Student: How does a binder grip a helical surface where aromatic rings lie among arginines and acidic side chains? The target is a Bacteroidota sensor of an ECF-type sigma factor: MRQLIAILTLGLLIFTQTQANAQRNDDEEDRWERYRTEKVAFFTTNLDFTPEEAQKFWPVYNQMEKEMGEFQQKRHELEDKVRNVDENLSNKELIKLTREHVALGKTEAEVREKYNEKFLEILPPLKVIKLYKMEYEFRIYMFRKYRDRNRGNNND

The starting minibinder has 68 residues: MKRKLSDEEVEELASKLLEAIPENFDEEKAKKYLDELKEIAKDTDNEMVDDIISMAEDMLNGNFPFLD

Here is the predicted structure of the unmutated complex.
Amino acid sequence: MRQLIAILTLGLLIFTQTQANAQRNDDEEDRWERYRTEKVAFFTTNLDFTPEEAQKFWPVYNQMEKEMGEFQQKRHELEDKVRNVDENLSNKELIKLTREHVALGKTEAEVREKYNEKFLEILPPLKVIKLYKMEYEFRIYMFRKYRDRNRGNNND
Amino acid sequence: MKRKLSDEEVEELASKLLEAIPENFDEEKAKKYLDELKEIAKDTDNEMVDDIISMAEDMLNGNFPFLD
């Protein structure tokens, strides 16, 4: 009885969090759509994608961003459990939390390694290296656009 | 007394803020980072830090106008 209630409570908590994230993501989809559109244009131009490369690349890249987002949501939930730890948990449960907490970095690296291999199946290795440079360059490009608009220097 | 941050060093601070969007945006971490940026702004004469602060505040308020 107690384990079933705890499992149902945890499942409900995950379900409500998933619903809230889905609803928030729908609202955020409109606000971030311009950001994604700009990224597509920036990457396509600066990585000089062939049509075949672009056709294979974008579904994989979008899948990677989704998986990283799901990982970050799980990280946030675990970090909240650690921050607000129930001190009545058993030692076994506390030990499990410590291991999950330190494993976050390893899990993130494993996701990044997986997608690196997927990109190598699609792109020449030089373009994969340039991709990682492009992610940083794109963030700087977007910051510079924001700055220019807010300082009244935006001519675009 | 004030640190002289290069434009490149400040742009790295902006990149850190943008690293998490759109799928990874965490409001609590963004608020903590915003506090750090405000302390940095007190200690530097590079005005681009104020632009990062403004961007972080816009993101926290749901206003993220990257394109016109």
């Amino acid at each position: 009885m107690r384990q079933l209630i705890a499992i149902l409570t945890l499942g409900l908590l995950i379900f409500t969090q998933t619903q809230a994230n889905a609803q928030r993501n729908d609202d955020e989809e409109d606000r971030w759509e311009r950001y994604r559109t700009e990224k597509v244009a920036f990457f396509t131009t600066n990585l000089d994608f062939t049509p075949e490369e672009a056709q294979k690349f974008w579904p994989v890249y979008n899948q990677m961003e989704k998986e990283m987002g799901e990982f970050q949501q799980k990280r946030h939930e675990l970090e909240d459990k650690v921050r607000n730890v129930d001190e009545n948990l058993s030692n076994k449960e506390l030990i499990k939390l410590t291991r999950e907490h330190v494993a976050l970095g390893k899990t993130e690296a494993e996701v990044r390694e997986k997608y690196n291999e997927k990109f190598l199946e699609i792109l020449p290795p030089l373009k994969v290296i340039k991709l990682y440079k492009m992610e940083y360059e794109f963030r700087i490009y977007m910051f510079r656009k924001y700055r220019d608009r807010n300082r009244g220097n935006n001519n675009d | 007394m004030k640190r002289k941050l290069s434009d490149e060093e400040v742009e790295e601070l902006a990149s850190k803020l943008l690293e998490a969007i759109p799928e990874n945006f965490d409001e609590e971490k963004a608020k903590k980072y915003l506090d750090e940026l405000k302390e940095i702004a007190k200690d530097t004469d590079n005005e681009m830090v104020d632009d990062i602060i403004s961007m972080a505040e816009d993101m926290l308020n749901g206003n993220f106008p990257f394109l016109d």

Tutor: It has to cover those rings while accommodating the charges beside them. All structures and substitution effects here are inferred computationally, not measured. The best design so far is our reference.

Student: Binder E11 touches target I140, F143 and R144, and binder A14 also meets F143. Binder E8 and F25 graze target Y136 and R24, respectively. Does the E8D, E11F, A14H, F25D mutant at least match the reference?

Tutor: No, it is predicted to fall far short. No reliable pose emerges, and no single substitution can be blamed.

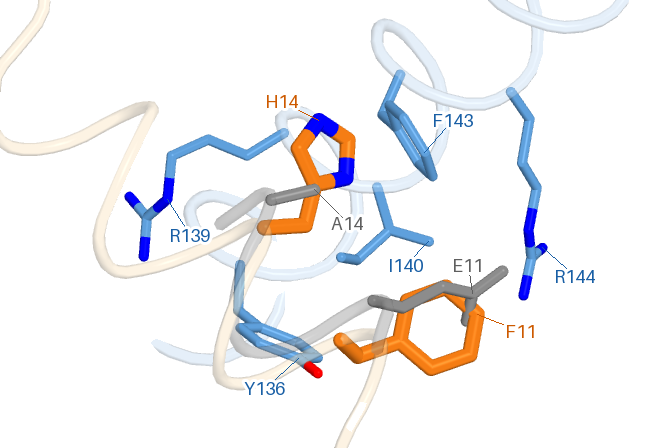
E11F and A14H are overlaid on the earlier pose, with old side chains gray, new ones orange, and target I140, F143 and R144 blue. These views use one predicted model apiece and draw its polar contacts as dashes; a bond that most other predictions lack is treated as absent in the text.

Student: Binder E23 pairs with target R36 but rests against the target's like-charged E65. How would E23S compare?

Tutor: Predicted affinity is lower, and the pose is uncertain. Serine may offer too little packing or leave the loop too flexible.

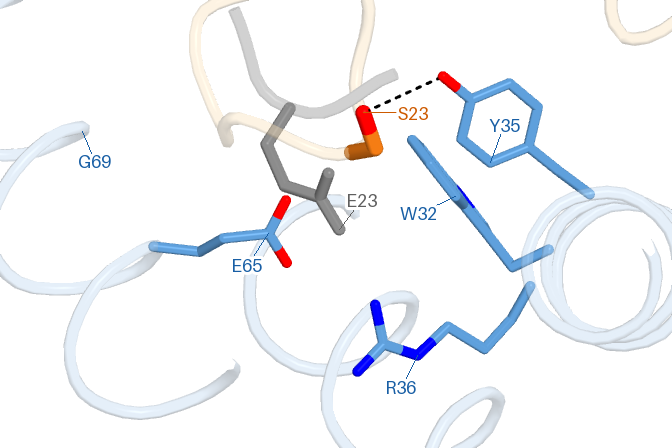
E23S is shown near target R36, E65 and G69.

Student: In the binder's first helix, S15 touches target Y136 and hydrogen-bonds to R139. Does S15R weaken or strengthen binding?

Tutor: It greatly weakens predicted binding, leaving no dependable pose. Arginine probably crowds this spot and repels target R139.

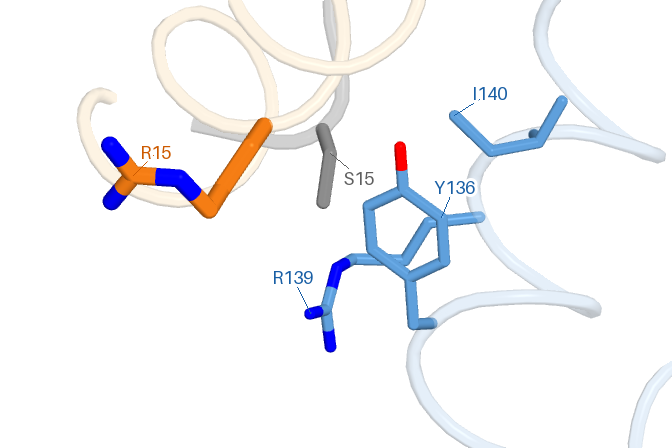
S15R is overlaid on the earlier pose beside target Y136, R139 and I140.

Student: The binder's terminal D68 forms a salt bridge with target R149. Is D68Q likely to strengthen binding?

Tutor: No, weaker binding is predicted. Glutamine finds no lasting partner, the pose shifts, and binder I21 leaves target W32 and Y35. The charge may anchor the tail.

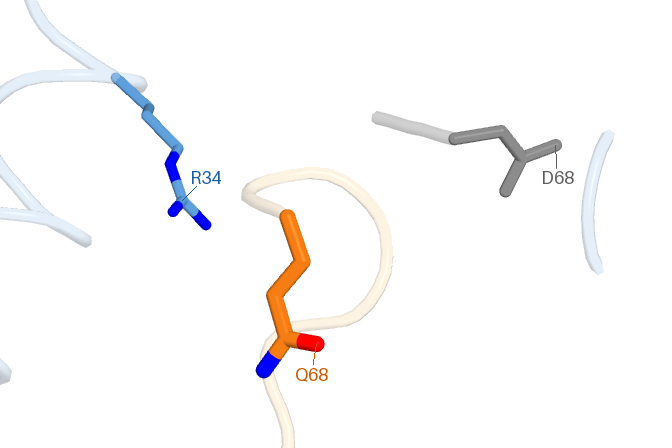
D68Q appears near target R34, with the old binder overlaid on the new pose.

Student: The backbone of binder loop residue G62 hydrogen-bonds to target R31. Does G62E keep up with the reference?

Tutor: No, it trails far behind in the predictions, without a convincing pose. The loop may need a backbone shape that glycine adopts more easily.

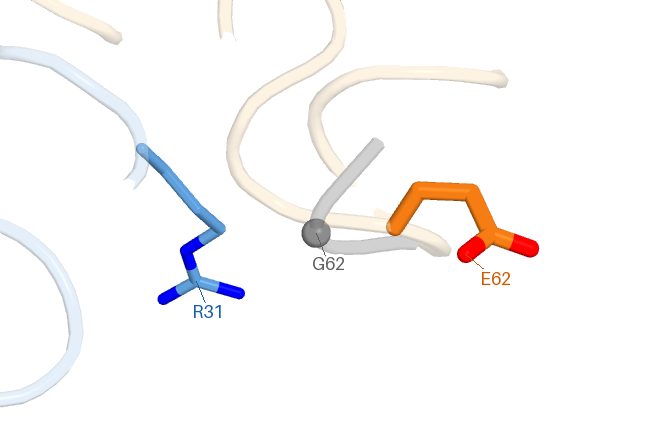
G62E is overlaid on the earlier pose beside target R31.

Student: Binder A14 meets target F143. In the binder's tail, F64 touches target W32 and Y35, L67 touches target R34 and E38, and D68 pairs with target R149. How would A14G, F64L, L67Y and D68Q together compare?

Tutor: Expected affinity is much lower, with no trustworthy pose. D68Q hurts alone, but the others' shares are unknown.

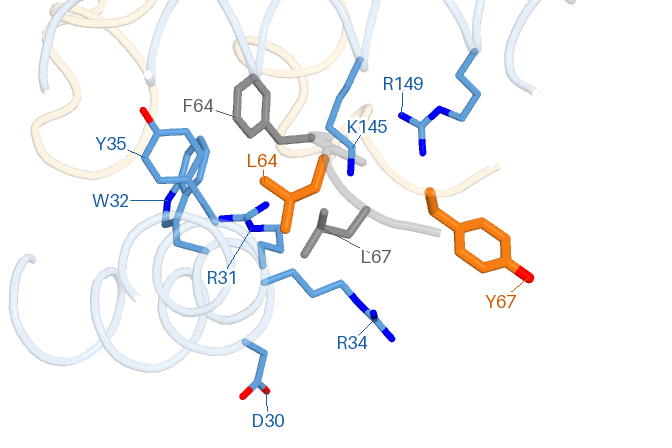
L67Y and F64L are overlaid on the earlier pose near target W32, R34 and Y35.

Student: Back to binder E23, between target R36 and E65. Does E23P weaken or strengthen binding?

Tutor: It strengthens predicted binding and becomes the reference. The pose shifts, proline rests against target G69 and Q72, and binder L67 gains contacts with target R34 and Y35. Stiffening the loop probably helps, since removing the charge with serine does not.

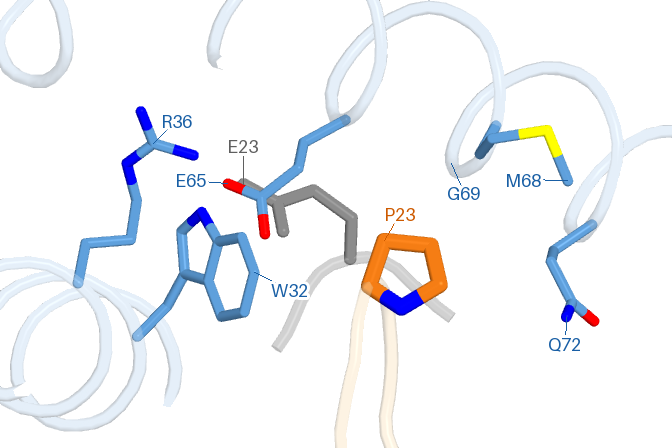
E23P is shown with target R36, E65, G69 and Q72.

Student: Binder L18, in the first helix, lies against target R139 and F143. Is L18M likely to strengthen binding?

Tutor: No, the prediction is neutral, so leucine stays. Methionine trades target F143 for M142 while keeping R139, apparently an even exchange.

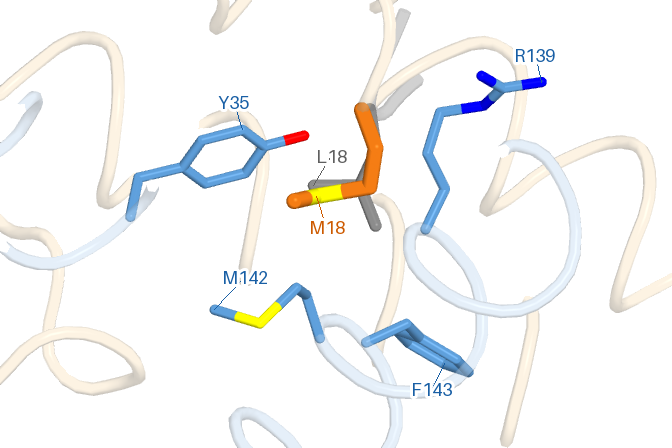
L18M is shown with target R139, M142 and F143.

Student: Binder E12 grazes target Y136, binder S15 and L18 flank target R139, and binder M48 touches target R147. Does the E12F, S15A, L18F, M48E mutant meet the reference's standard?

Tutor: Yes, it roughly matches in the predictions, but isn't kept. Binder F18 additionally reaches target Y35 and M142, while binder A15 and E19 lose polar bonds to target R139. Gains and losses may cancel.

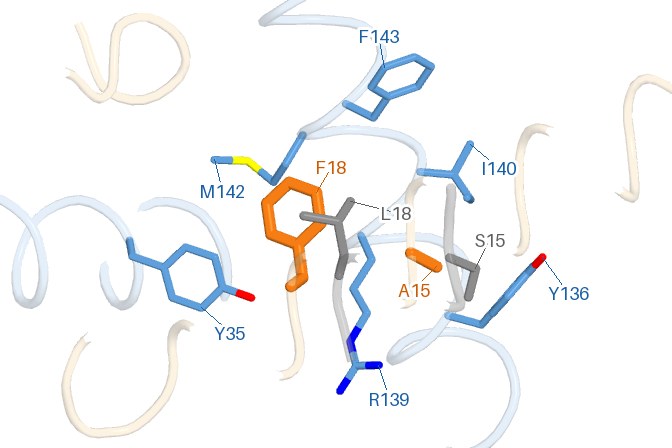
L18F and S15A are shown with target Y35, Y136, R139 and M142.

Student: In the binder's third helix, D51 touches target F143 and pairs with R147 and R151. How would D51W compare?

Tutor: Computed affinity is lower. Tryptophan lies against target F143, Y146, R147 and N150, but that packing seemingly cannot replace the salt bridges.

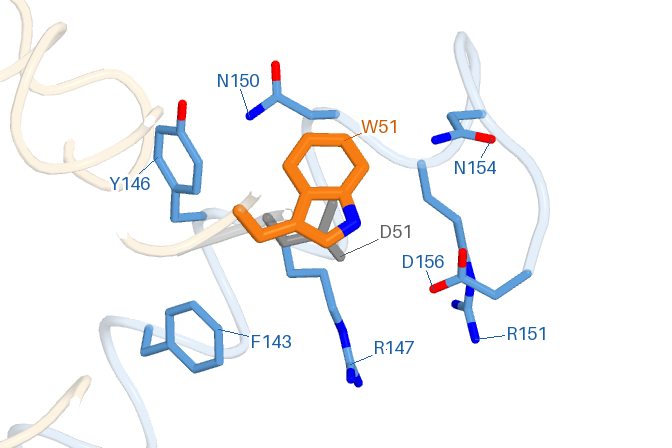
D51W is shown with target F143, Y146, R147 and R151.

Student: Binder F64 now leans on target R31. Does F64M weaken or strengthen binding?

Tutor: It strengthens modelled binding and is carried forward. Methionine keeps that contact, while binder M59 gains target W32 and binder F66 gains target Y35. A flexible side chain may let its neighbors settle.

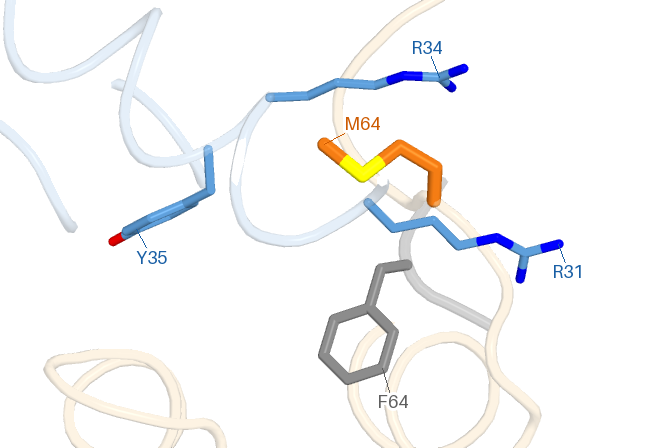
F64M is shown with target R31, R34 and Y35.

Student: Binder loop residue F25 now sits against target W32. Is F25Q likely to help?

Tutor: No, predicted binding is far weaker, with no clear pose. Polar glutamine is probably a poor replacement for ring-against-ring packing.

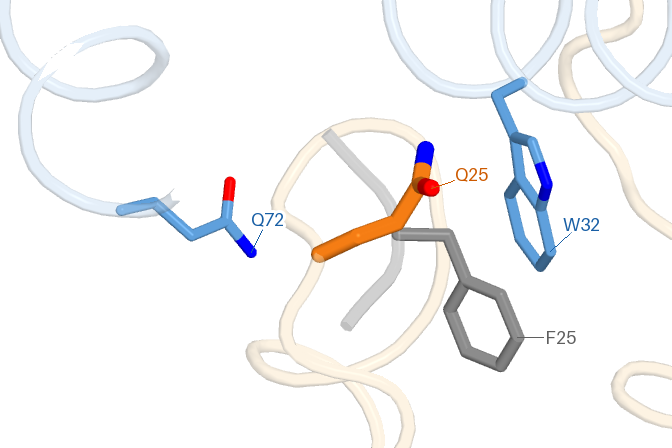
F25Q is overlaid on the earlier pose near target W32 and Q72.

Student: Binder E11 pairs with target R144, and binder D26 hydrogen-bonds to target H76. Binder M48 and M55 between them cover target F143, Y146 and R147. Does the E11V, D26H, M48D, M55F mutant hold its own?

Tutor: No, it is predicted to do far worse. Without a credible pose, contacts cannot reveal the cause.

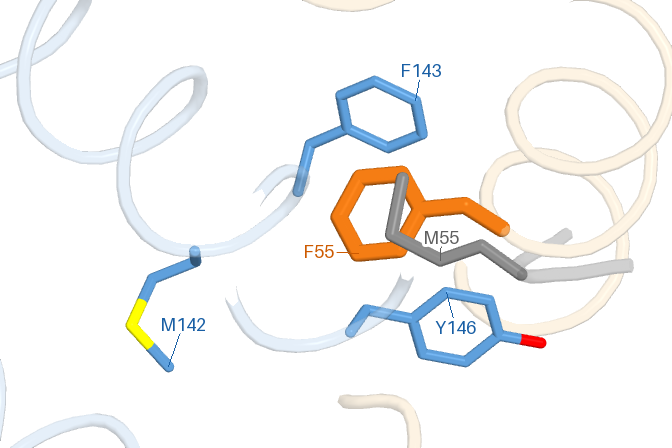
M55F is shown with target M142, F143 and Y146.

Student: Binder E11 and E28 pair with target R144 and R83, respectively. Binder N46 has no steady partner, and binder I52 touches target F143. How would E11K, E28R, N46D and I52L together compare?

Tutor: Predicted affinity is higher, and all four are kept. From the binder's second helix, R28 pairs with target E79 and D80 and hydrogen-bonds to the backbone of H76. Binder K11 touches target I140 but faces like-charged R144, binder L52 retains target F143, and binder D46 remains unengaged. The new salt bridges are a plausible cause, though this mutant doesn't isolate them.

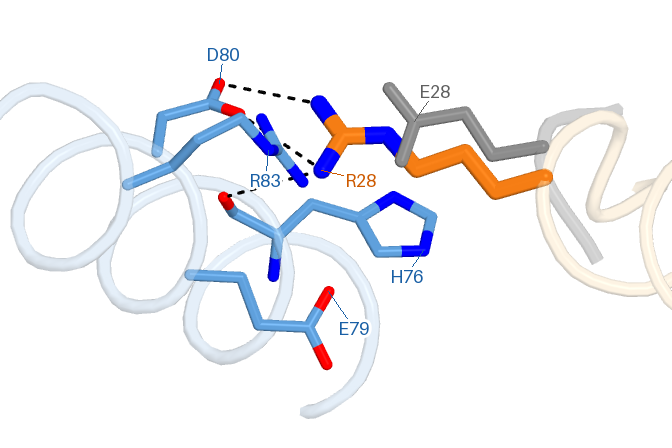
E28R is shown with target H76, E79, D80 and R83.

Student: In the tail, binder F66 nestles against target W32, Y35 and M142. Does F66Y weaken or strengthen binding?

Tutor: It weakens predicted binding. Tyrosine touches target M142 and K145 but leaves both rings, perhaps because its hydroxyl is costly to bury there.

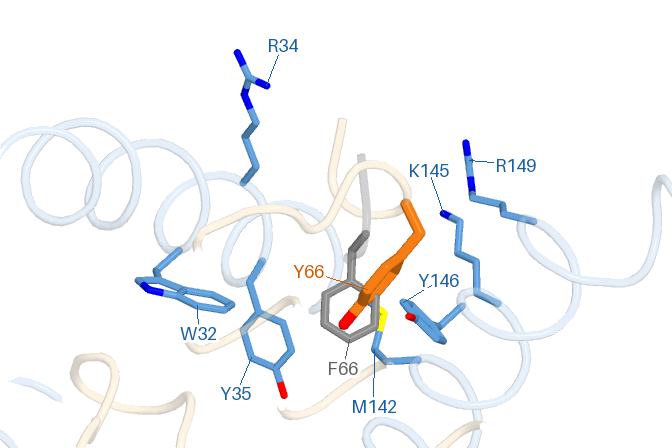
F66Y is shown with target W32, Y35, M142 and K145.

Student: Binder R28 engages target H76, E79 and D80, close to like-charged R83. Is R28F likely to strengthen binding?

Tutor: No, it is expected to weaken it. Phenylalanine touches target H76 and R83 but cannot form salt bridges, suggesting that positive charge matters here.

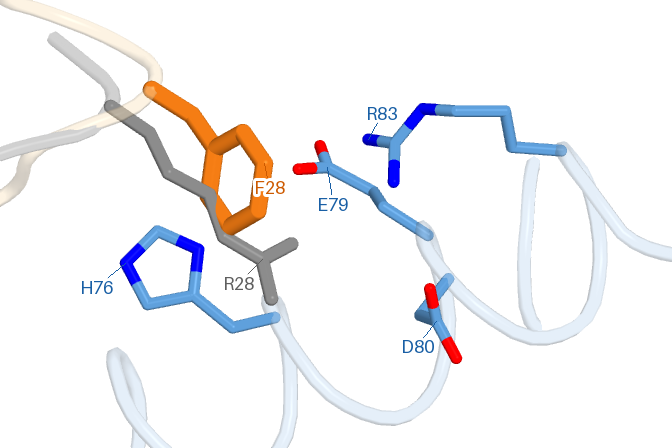
R28F is shown with target H76, E79, D80 and R83.

Student: Binder P23 now rests on target E65, M68 and G69, with a backbone hydrogen bond to R36. Is P23S at least as good?

Tutor: No, it falls far short in the predictions. Serine keeps that bond and adds others to the backbone of target E65 and K66, but loses M68 and G69. Proline's packing and rigidity seem more valuable.

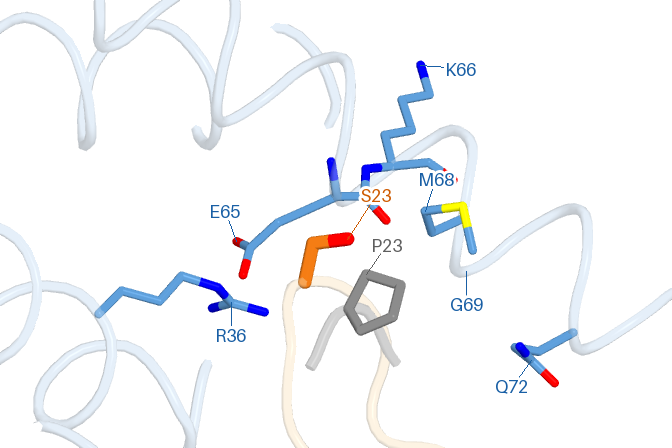
P23S is shown with target R36, E65, K66, M68 and G69.

Student: Which design comes out best overall?

Tutor: The one carrying E11K, E23P, E28R, N46D, I52L and F64M. It is predicted to be far better than the start, with a confidently modelled interface: MKRKLSDEEVKELASKLLEAIPPNFDERKAKKYLDELKEIAKDTDDEMVDDLISMAEDMLNGNMPFLD

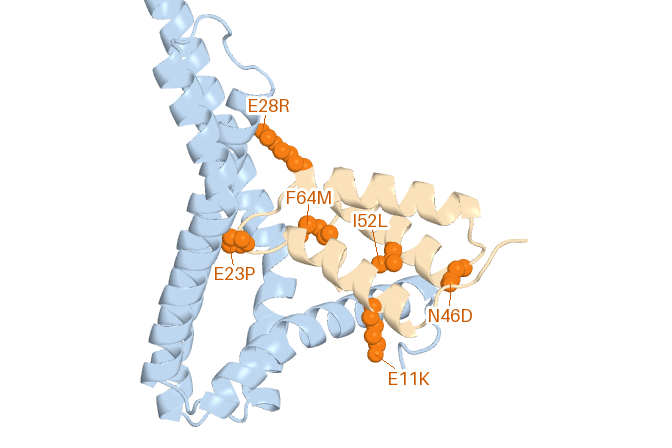
The final complex shows the target in pale blue, the binder in pale orange, and substituted side chains as orange spheres.

Student: So what does this target want from a binder?

Tutor: The predictions favor nonpolar rings at binder F25 and F66 against target W32, a rigid proline at binder position 23, and flexible methionine at 64. Binder L18, L52 and M55 cover target F143, with position 18 tolerating other hydrophobic side chains. Around that core they favor complementary charges: binder R28 for target E79 and D80, binder D51 for target R147 and R151, and binder D68 for a nearby target arginine.

They disfavor giving up those charges, even for aromatic packing. They also argue against arginine in place of the binder's small S15, glutamate at 62, serine at 23, and added polarity at 25 or 66.